# Reading the binding face of a glutamine amidotransferase, one binder edit at a time

The target is a glutamine amidotransferase from Pseudomonadales; the sequence shown may be one domain of it.

Target: MRIGITQRVEVVASYGERRDCLDQQWFLFMEALGYTPIPIPNRLDDVQGWVRAAGIEGLILSGGNDLTHLPGAVNTAPERDQLEVELLSWAHESEVPVIGVCRGLQIMNVWLGGDLVPVEGHVAVRHPLVSSSEAKFCFQQCTEVNSYHGWGIASNGLAGALTPQCYSPEGHVEAFLHNRLAWAGIMWHPERESTFSDADSRLFNHILRGEACEH

Starting minibinder, the first template: MEELKKLASEFFSESQVAMLLLIVETVQEDGLEVFFKNFQKRNRRRSRDNRRVRHIRHRLLRVVRRRRRRRQ

Backbone model:
Amino acid sequence: MRIGITQRVEVVASYGERRDCLDQQWFLFMEALGYTPIPIPNRLDDVQGWVRAAGIEGLILSGGNDLTHLPGAVNTAPERDQLEVELLSWAHESEVPVIGVCRGLQIMNVWLGGDLVPVEGHVAVRHPLVSSSEAKFCFQQCTEVNSYHGWGIASNGLAGALTPQCYSPEGHVEAFLHNRLAWAGIMWHPERESTFSDADSRLFNHILRGEACEH
Amino acid sequence: MEELKKLASEFFSESQVAMLLLIVETVQEDGLEVFFKNFQKRNRRRSRDNRRVRHIRHRLLRVVRRRRRRRQ
Repeated sequence: MRIGITQRVEVVASYGERRDCLDQQWFLFMEALGYTPIPIPNRLDDVQGWVRAAGIEGLILSGGNDLTHLPGAVNTAPERDQLEVELLSWAHESEVPVIGVCRGLQIMNVWLGGDLVPVEGHVAVRHPLVSSSEAKFCFQQCTEVNSYHGWGIASNGLAGALTPQCYSPEGHVEAFLHNRLAWAGIMWHPERESTFSDADSRLFNHILRGEACEH
Repeated sequence: MEELKKLASEFFSESQVAMLLLIVETVQEDGLEVFFKNFQKRNRRRSRDNRRVRHIRHRLLRVVRRRRRRRQ
């Protein structure tokens, strides 16, 4: 199964070259699950034509870069933001499975009409998760996660098309499912675990391949 | 672009304005429709609030459609 993964943009400080970059752990994680990871270029003239020609069957919106136009955004990449908006429109119309990770969760929520709030104390930490009453079993097994984000989703800021799965101890949404589509958002980074989590693996297989989340 | 930001800021939060600007810059009419459909469904309010949201939506749709025609 060919899975497209969006990339961050890094600018070489000395001469301004713009490079597409992705944590190598993404390729290890996806191959361990039996997927074919395909990095998506940030500069494309025809996004939909490219994803069709590449045979993309699922989408991961990765972390990194600040969303353009957010207050205090510094590490921005407008070409990436434009790509991800086009990818979301394509995936919505084509009903392609999507997992948004960290930034990817944030952009999915706001693209669907939701809201973001600034958060403190969630960079370079681990914290527990609290399951929602509507959480599926694979989300219930996600009990403690890494955290590297400065923006979150208050429960009243979650888009109406989304159902919360997990909360932070402060009550912010840390994971959601789309009510109709095979779309999920998670605020933590499964690729950054020293040993990949079985709970994260089951979550990915549930969304990307439709595997049962229940026992 | 400043006119669009001012229009959207009359009602929407900073993160919602950021997304609306991005959708307009990307010329994604379908994304705009998805945003407003889900926003209005979740945020049913008094008639005057609904009228303001409808007005903002209409103004943004006109901008997106003009930009789309110029690109084609």

Nothing here was tested at the bench: the structures are modelled, and every effect on binding is a computed prediction.

## S47→G

S47 sat in a binder loop and had no lasting contact with the target. This edit removed its small polar side chain and left glycine. Predicted affinity was essentially unchanged, so the template stayed as it was. G47 had no lasting contact with the target either, which probably explains the flat result: the edit was made away from the interface.

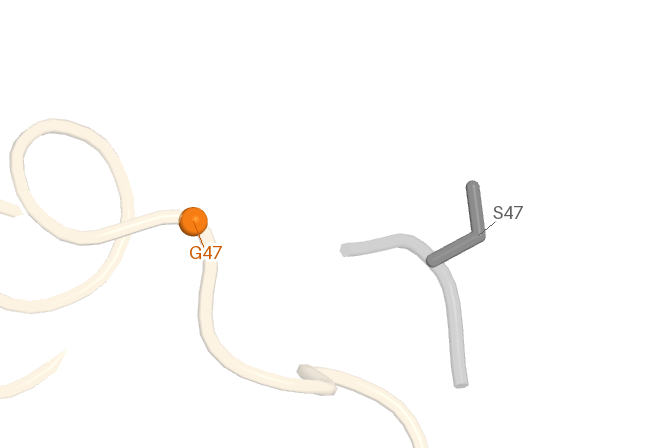
Close-up of S47→G, with the old side chain in gray and the new residue in orange; no target residue (these would be blue) is close enough to be drawn. Throughout, dashed lines are the polar contacts of just the one model drawn; the text counts only contacts that most of the models share.

## L22→F

L22, on the binder's helix 2, lay against D81, Q82 and V85 of the target. The edit replaced this branched aliphatic side chain with a larger, aromatic one. The variant was a poorer predicted binder, and the template kept L22. F22 shifted to T68, H69 and D81, giving up Q82 and V85. Nearby, binder residues L21 and E25 lost their contacts with the target's H69, and S15 lost its H-bond to the backbone of L116. The likely reason is size: the bulkier ring did not fit where leucine had.

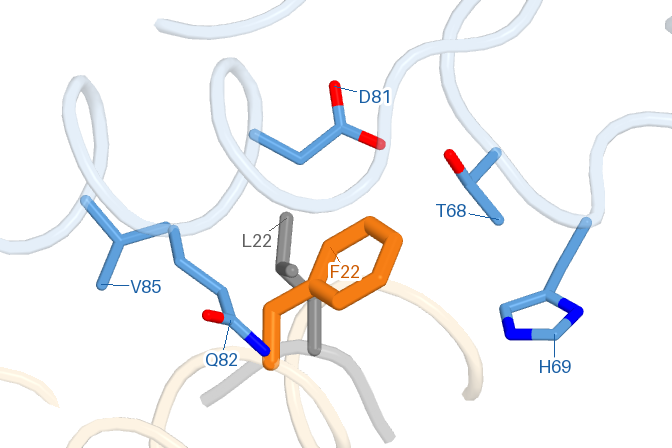
Close-up of L22→F beside target residues T68, H69, D81, Q82 and V85.

## Q28→H

Q28, in the loop after helix 2, rested against the target's V85 and E86 and formed an H-bond to S89. Histidine is also polar, but it carries a ring. The modelled interface neither improved nor deteriorated to any clear degree, and Q28 was retained. H28 still touched S89 but lost the H-bond, along with the contacts to V85 and E86. Small gains elsewhere, such as binder M19 reaching V85, may have offset this, though the contacts alone do not settle it.

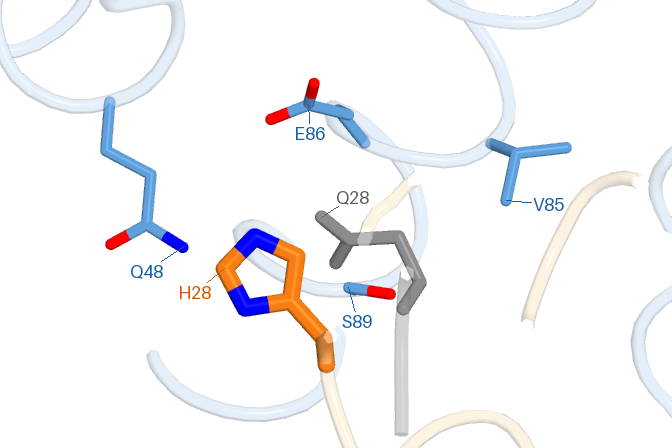
Close-up of Q28→H with target residues Q48, V85, E86 and S89.

## D30→H

D30, on the binder's helix 3, had no lasting contact with the target. The edit exchanged its acidic side chain for a histidine ring. This variant was predicted to bind better than the template, and H30 was carried forward. The new side chain lay against S89, H92 and E93 of the target and formed an H-bond to H92. Some contacts made by L21, E25 and T26 were lost, so the gain was not uniform. A plausible reason is charge: the edit took a negative group away from the neighbourhood of the target's acidic E93 and put a polar ring there instead.

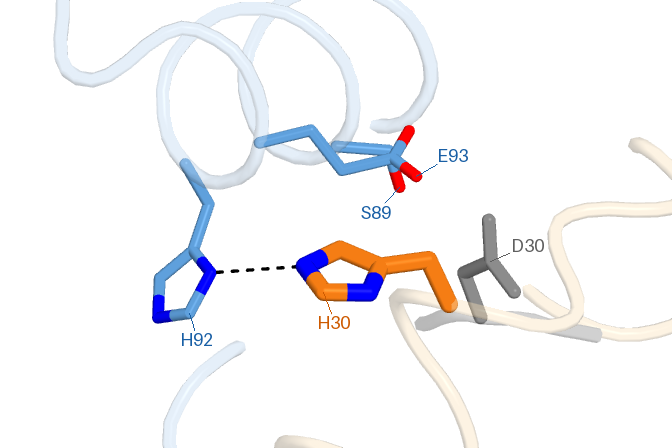
Close-up of D30→H with target residues S89, H92 and E93.

## L22→E

With H30 now in the template, position 22 was edited again. L22 still sat against the target's D81, Q82 and V85, and this edit put a negatively charged glutamate there. The variant was predicted to impair binding severely, so L22 stayed. The model did not settle on a reliable pose, which leaves no new contacts to read. Charge offers a reasonable inference: glutamate would bring a second acid close to D81 and give up the nonpolar surface that had faced V85.

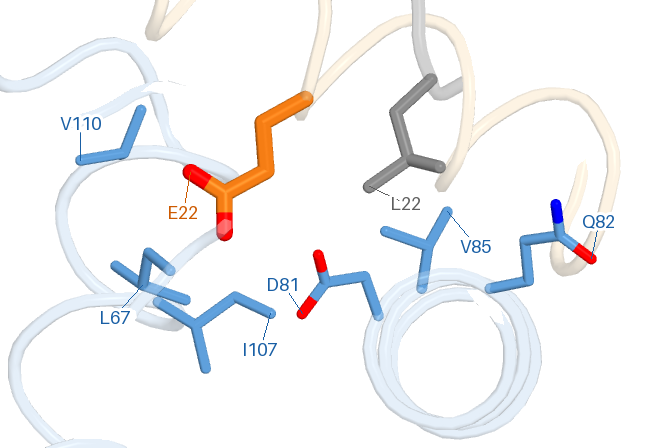
Close-up of L22→E, the variant laid onto the template's pose, with target residues L67, D81, Q82, V85, I107 and V110.

## N38→R

N38, on helix 3, made only slight contact with the target's L112 and A161. The edit swapped this compact, neutral side chain for a long, positively charged one. The complex was predicted to be strongly destabilized, and the template kept N38. R38 did lie against L112, while H30 lost its contact with S89. Those changes look too small to account for so large a drop. One possibility is that a bulky charge was poorly suited to the nonpolar L112 and A161.

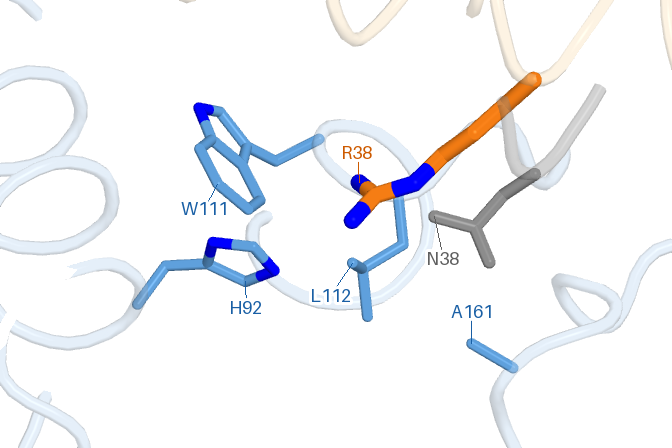
Close-up of N38→R with target residues H92, W111, L112 and A161.

## L22→S + H30→K + G31→Y

Three binder positions changed together. L22 touched the target's D81, Q82 and V85; H30 touched S89, H92 and E93, with an H-bond to H92; and G31 only grazed S89 and W111. The edits brought in a small polar serine, a charged lysine and a large aromatic tyrosine. Predicted affinity was far lower, and none of the three was kept. Without a dependable pose, the new contacts are unknown. Serine would have offered much less nonpolar surface than L22, but the variant cannot show which edit did the damage.

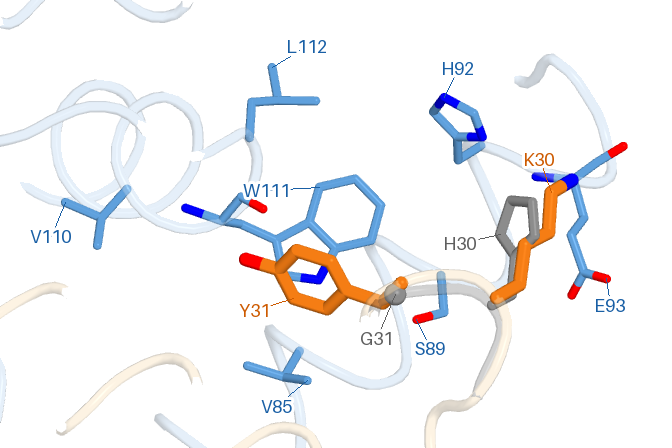
Close-up of H30→K and G31→Y, the variant laid onto the template's pose, with target residues V85, S89, H92, E93, V110, W111 and L112.

## G31→S + R48→K

G31, on helix 3, brushed against the target's S89 and W111, while R48, in a loop, had no lasting contact. The first edit added a small polar side chain; the second kept the positive charge. Together they made a better predicted binder, and both entered the template. S31 formed an H-bond to W111 and lay against it. K48 remained without lasting contact. L21 and E25 regained contacts with the target's H69, while I23 lost W111 and H30 lost its packing with H92. The new polar contact at S31 is a likely contributor, but neither edit was tried alone.

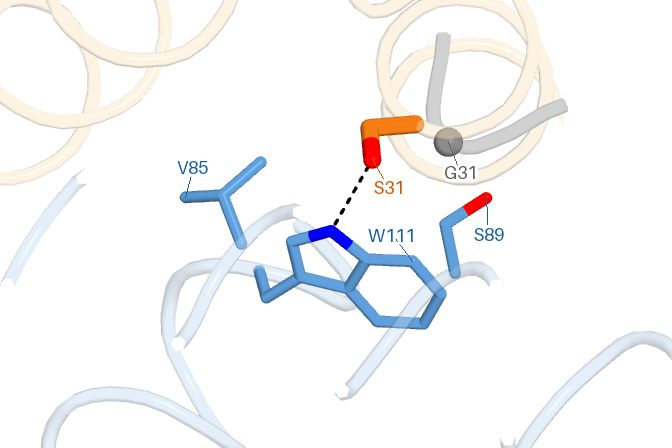
Close-up of G31→S with target residues V85, S89 and W111.

## S15→D + E25→D + F35→W

In the template, S15 formed H-bonds to the target's D115 and to the backbone of L116, E25 formed one to H69, and F35 sat against G113. The edits introduced an acid at 15, shortened the acid at 25 and enlarged the ring at 35. The modelled interface deteriorated, and the template was left unchanged. D15 gained an H-bond to H69 and kept the one to the L116 backbone, but it placed a negative charge near D115. D25 had no lasting contact, while W35 gained an H-bond to the backbone of V110. The shorter reach of D25 may have cost binding, though the three effects cannot be separated here.

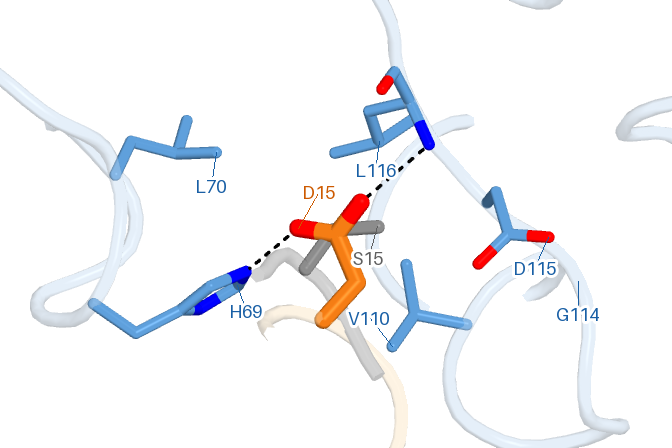
Close-up of S15→D with target residues H69, L70, V110, G114, D115 and L116.

## S15→L + A18→Y

S15 again started with its H-bonds to the target's D115 and the L116 backbone, and A18 rested against H69. Leucine made position 15 nonpolar, and tyrosine made position 18 much larger. Binding was predicted to be weaker, and neither edit was kept. L15 lay against L70, V110 and L116, without either H-bond. Y18 reached T68, H69 and D81 and formed an H-bond to D81, but L21 and E25 lost contacts with H69. The lost polar contacts at 15 may have outweighed the new ones, though the blame cannot be divided between the two edits.

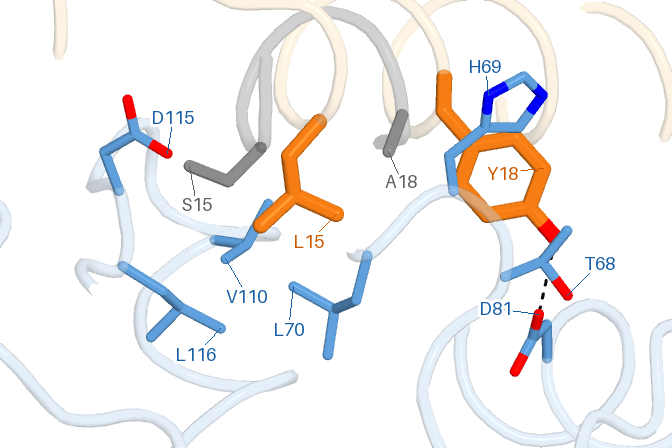
Close-up of S15→L and A18→Y with target residues T68, H69, L70, D81, V110, D115 and L116.

## Q28→M + R42→Q

Q28 touched the target's V85 and formed an H-bond to S89. On helix 3, R42 formed an H-bond to the backbone of N156. One edit replaced a polar side chain with a nonpolar one, and the other replaced a positive charge with a neutral amide. The variant was a poorer predicted binder, so Q28 and R42 remained. M28 lay against V85 and E86 but had no H-bond to S89, and Q42 formed its H-bond to the backbone of G160 instead of N156. Lost polarity at 28 could be part of the cause; the share of each edit is unknown.

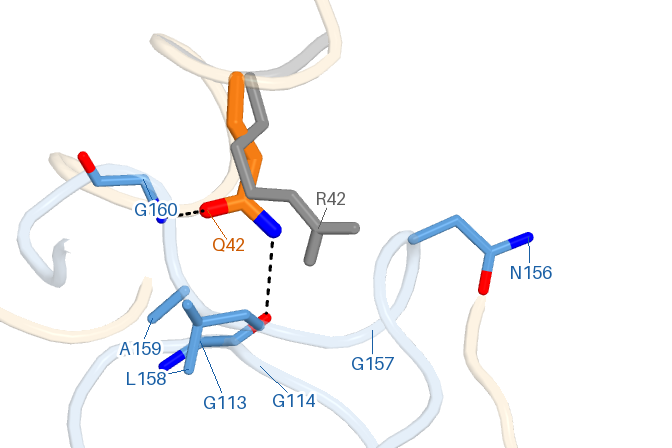
Close-up of R42→Q with target residues G113, G114, N156, G157, L158, A159 and G160.

## I23→F

I23, on helix 2, made only slight contact with the target's V85. Phenylalanine offered a larger, aromatic surface. Even so, the variant was predicted to impair binding, and I23 stayed. F23 lay against both V85 and W111, but T26 lost its contacts with V85 and E86. The larger ring may have improved its own contacts at its neighbour's expense.

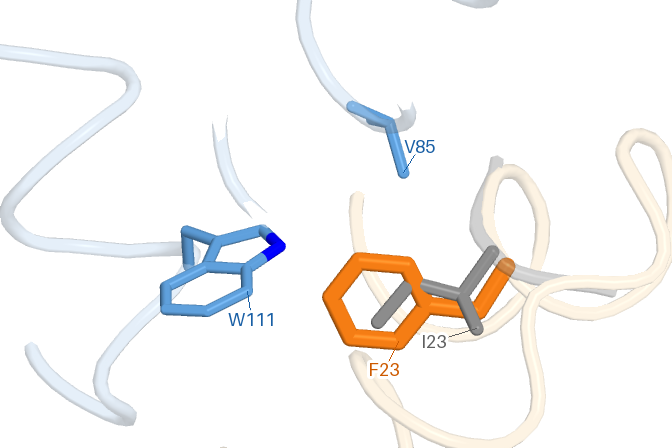
Close-up of I23→F with target residues V85 and W111.

## S15→D

This edit had appeared earlier alongside two others; here it stood alone. S15 had its H-bonds to the target's D115 and the backbone of L116. Predicted affinity was about level with the template, which kept serine. D15 formed H-bonds to H69 and the L116 backbone, while its negative charge again sat near D115. The new partner at H69 may have balanced that like-charge contact. The result also suggests that the earlier three-edit loss owed more to E25→D, F35→W or the combination than to S15→D by itself.

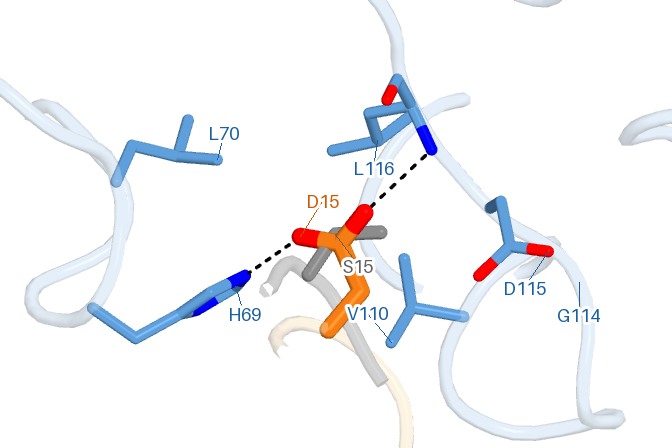
Close-up of S15→D alone, with target residues H69, L70, V110, G114, D115 and L116.

## M19→L + F35→L

M19, on helix 2, lay against the target's I107, V110 and W111, and F35, on helix 3, against G113. Both edits kept the side chains nonpolar but changed their shape. The complex was predicted to be much less stable, and the template kept M19 and F35. L19 lost I107 but held V110 and W111, while L35 moved from G113 to W111. L22 also lost Q82 and V85. Hydrophobicity alone therefore seems not to have been enough, and shape probably mattered, although the pair does not show at which position.

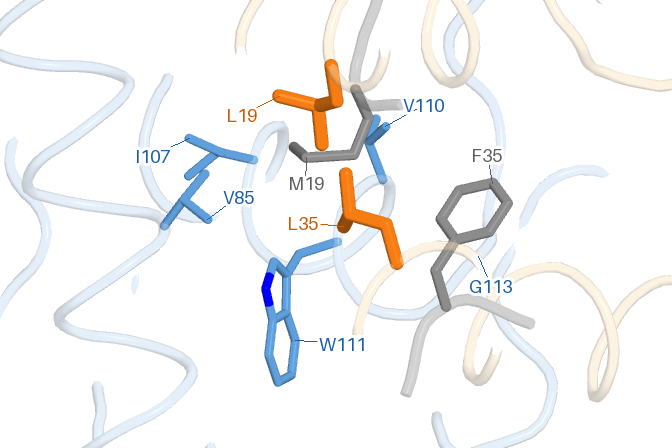
Close-up of M19→L and F35→L with target residues V85, I107, V110, W111 and G113.

## Q16→N + S31→A + R42→T

Q16 formed H-bonds to the backbone of the target's G113 and G114, S31 formed one to W111, and R42 one to the backbone of N156. The edits shortened the first side chain, made the second nonpolar and replaced the third with a small neutral one. Predicted affinity was lower, and the template did not change. N16 kept only the G114 H-bond, A31 touched W111 without an H-bond, and T42 switched to the backbone of G160. Reduced polar contact is a sensible inference for the variant as a whole, not for any single edit.

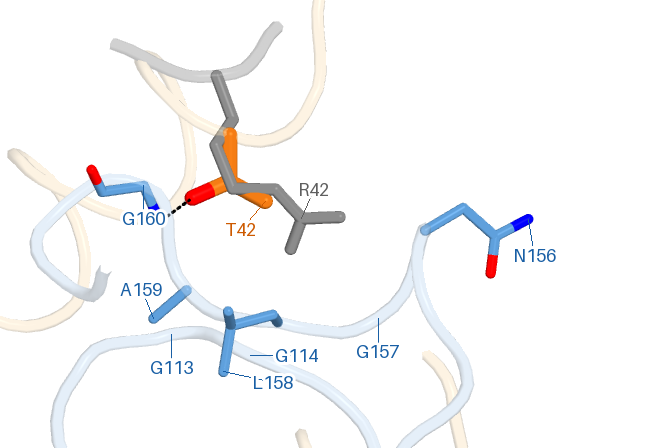
Close-up of R42→T with target residues G113, G114, N156, G157, L158, A159 and G160.

## S15→G + Q16→N + E25→L

These three helix 2 residues all made polar contacts: S15 with the target's D115 and L116 backbone, Q16 with the backbone of G113 and G114, and E25 with H69. The edits removed one side chain, shortened another and made the third nonpolar. The variant was predicted to bind less well, and all three edits were dropped. G15 only skimmed V110, N16 retained both backbone H-bonds, and L25 moved to Q82. The H-bonds lost at 15 and 25 may explain the decline, but their effects were not separated.

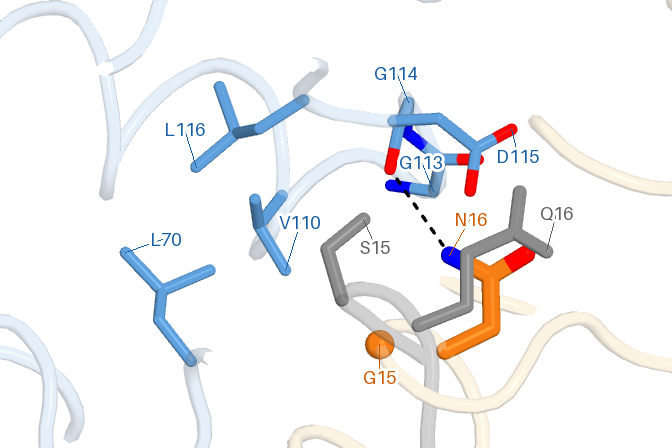
Close-up of S15→G and Q16→N with target residues L70, V110, G113, G114, D115 and L116.

## A18→G + S47→G + R67→L

A18 rested against the target's H69, whereas S47, in a loop, and R67, on helix 4, had no lasting contact. The edits trimmed position 18 to glycine, repeated the glycine at 47 and replaced a positive charge at 67 with a nonpolar side chain. The modelled interface improved, and all three edits joined the template. G18 only grazed H69, and G47 and L67 still had no lasting contact. Q16 gained D115 and Q28 gained E86, but L21 and E25 lost H69. These contacts do not clearly explain the improvement. S47→G had been neutral alone; the other two were not isolated.

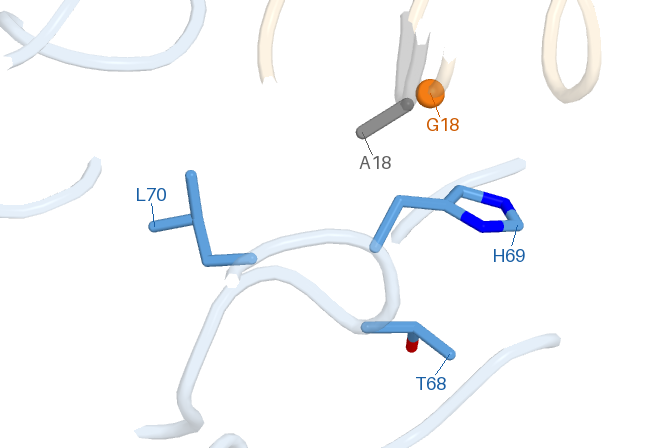
Close-up of A18→G with target residues T68, H69 and L70.

## I23→F on the updated template

I23 now made slight contact with both V85 and W111 of the target. The same aromatic replacement was made in this new setting. This time the predicted effect on binding was negligible, and I23 was retained. F23 lay more fully against V85 and W111, but S15 lost its H-bond to the L116 backbone, M19 lost W111 and L22 lost Q82. Gains at the ring were probably offset by losses around it.

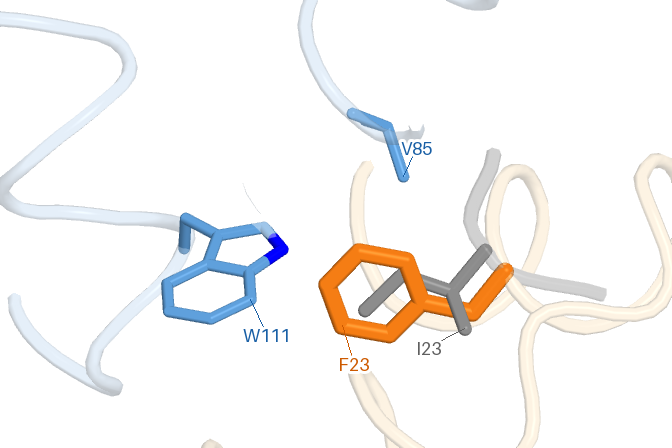
Close-up of I23→F on the updated template, with target residues V85 and W111.

## The best design

The best predicted binder was the template carrying D30→H, G31→S, R48→K, A18→G, S47→G and R67→L. Its predicted improvement over the starting design was large.

Final binder: MEELKKLASEFFSESQVGMLLLIVETVQEHSLEVFFKNFQKRNRRRGKDNRRVRHIRHRLLRVVRRLRRRRQ

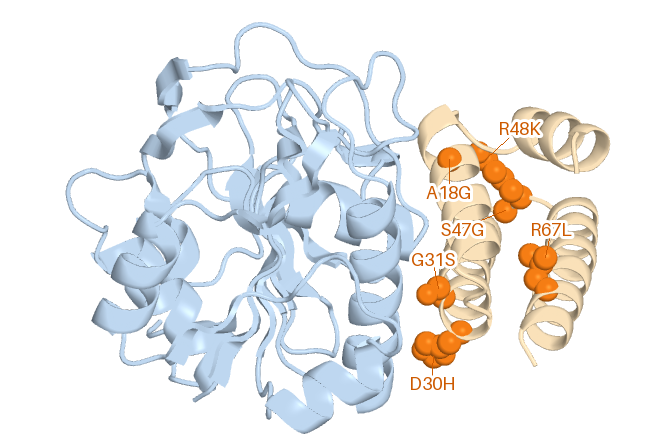
The whole final complex, with the target in pale blue, the binder in pale orange and the side chains that differ from the start as orange spheres.

## What this target wants from a binder

The predictions favor a nonpolar core on helix 2. L22 should meet D81, Q82 and V85 of the target: phenylalanine was worse there, glutamate far worse, and serine was part of a variant that failed badly. M19, against I107, V110 and W111, and F35, against G113, are best left alone, though their replacements were tested only in combinations. At I23, a larger ring brought no gain and did harm in one template.

Around that core, the predictions favor compact polar side chains. S15 suits D115 and the L116 backbone; aspartate was tolerated alone, while leucine and glycine appeared only in poorer combinations. Q16 serves the G113 and G114 backbone, and both variants with asparagine there were worse. Q28 faces V85, E86 and S89; histidine was neutral, and methionine was part of a poorer pair.

On helix 3, histidine at 30 is the clearest single gain, beside S89, H92 and E93. Serine at 31 is a promising partner for W111, though it arrived with another edit. N38 should not become arginine. Positive side chains do suit the backbone around N156 and G160, where R45 and R46 make the H-bonds in the final model; replacements at R42 appeared only in poorer combinations.

Above all, the predictions advise against placing an acid near D81, or bulk where a neighbouring contact must give way. Edits far from the target, such as S47→G, may change little, and a new contact is no guarantee of a better predicted binder.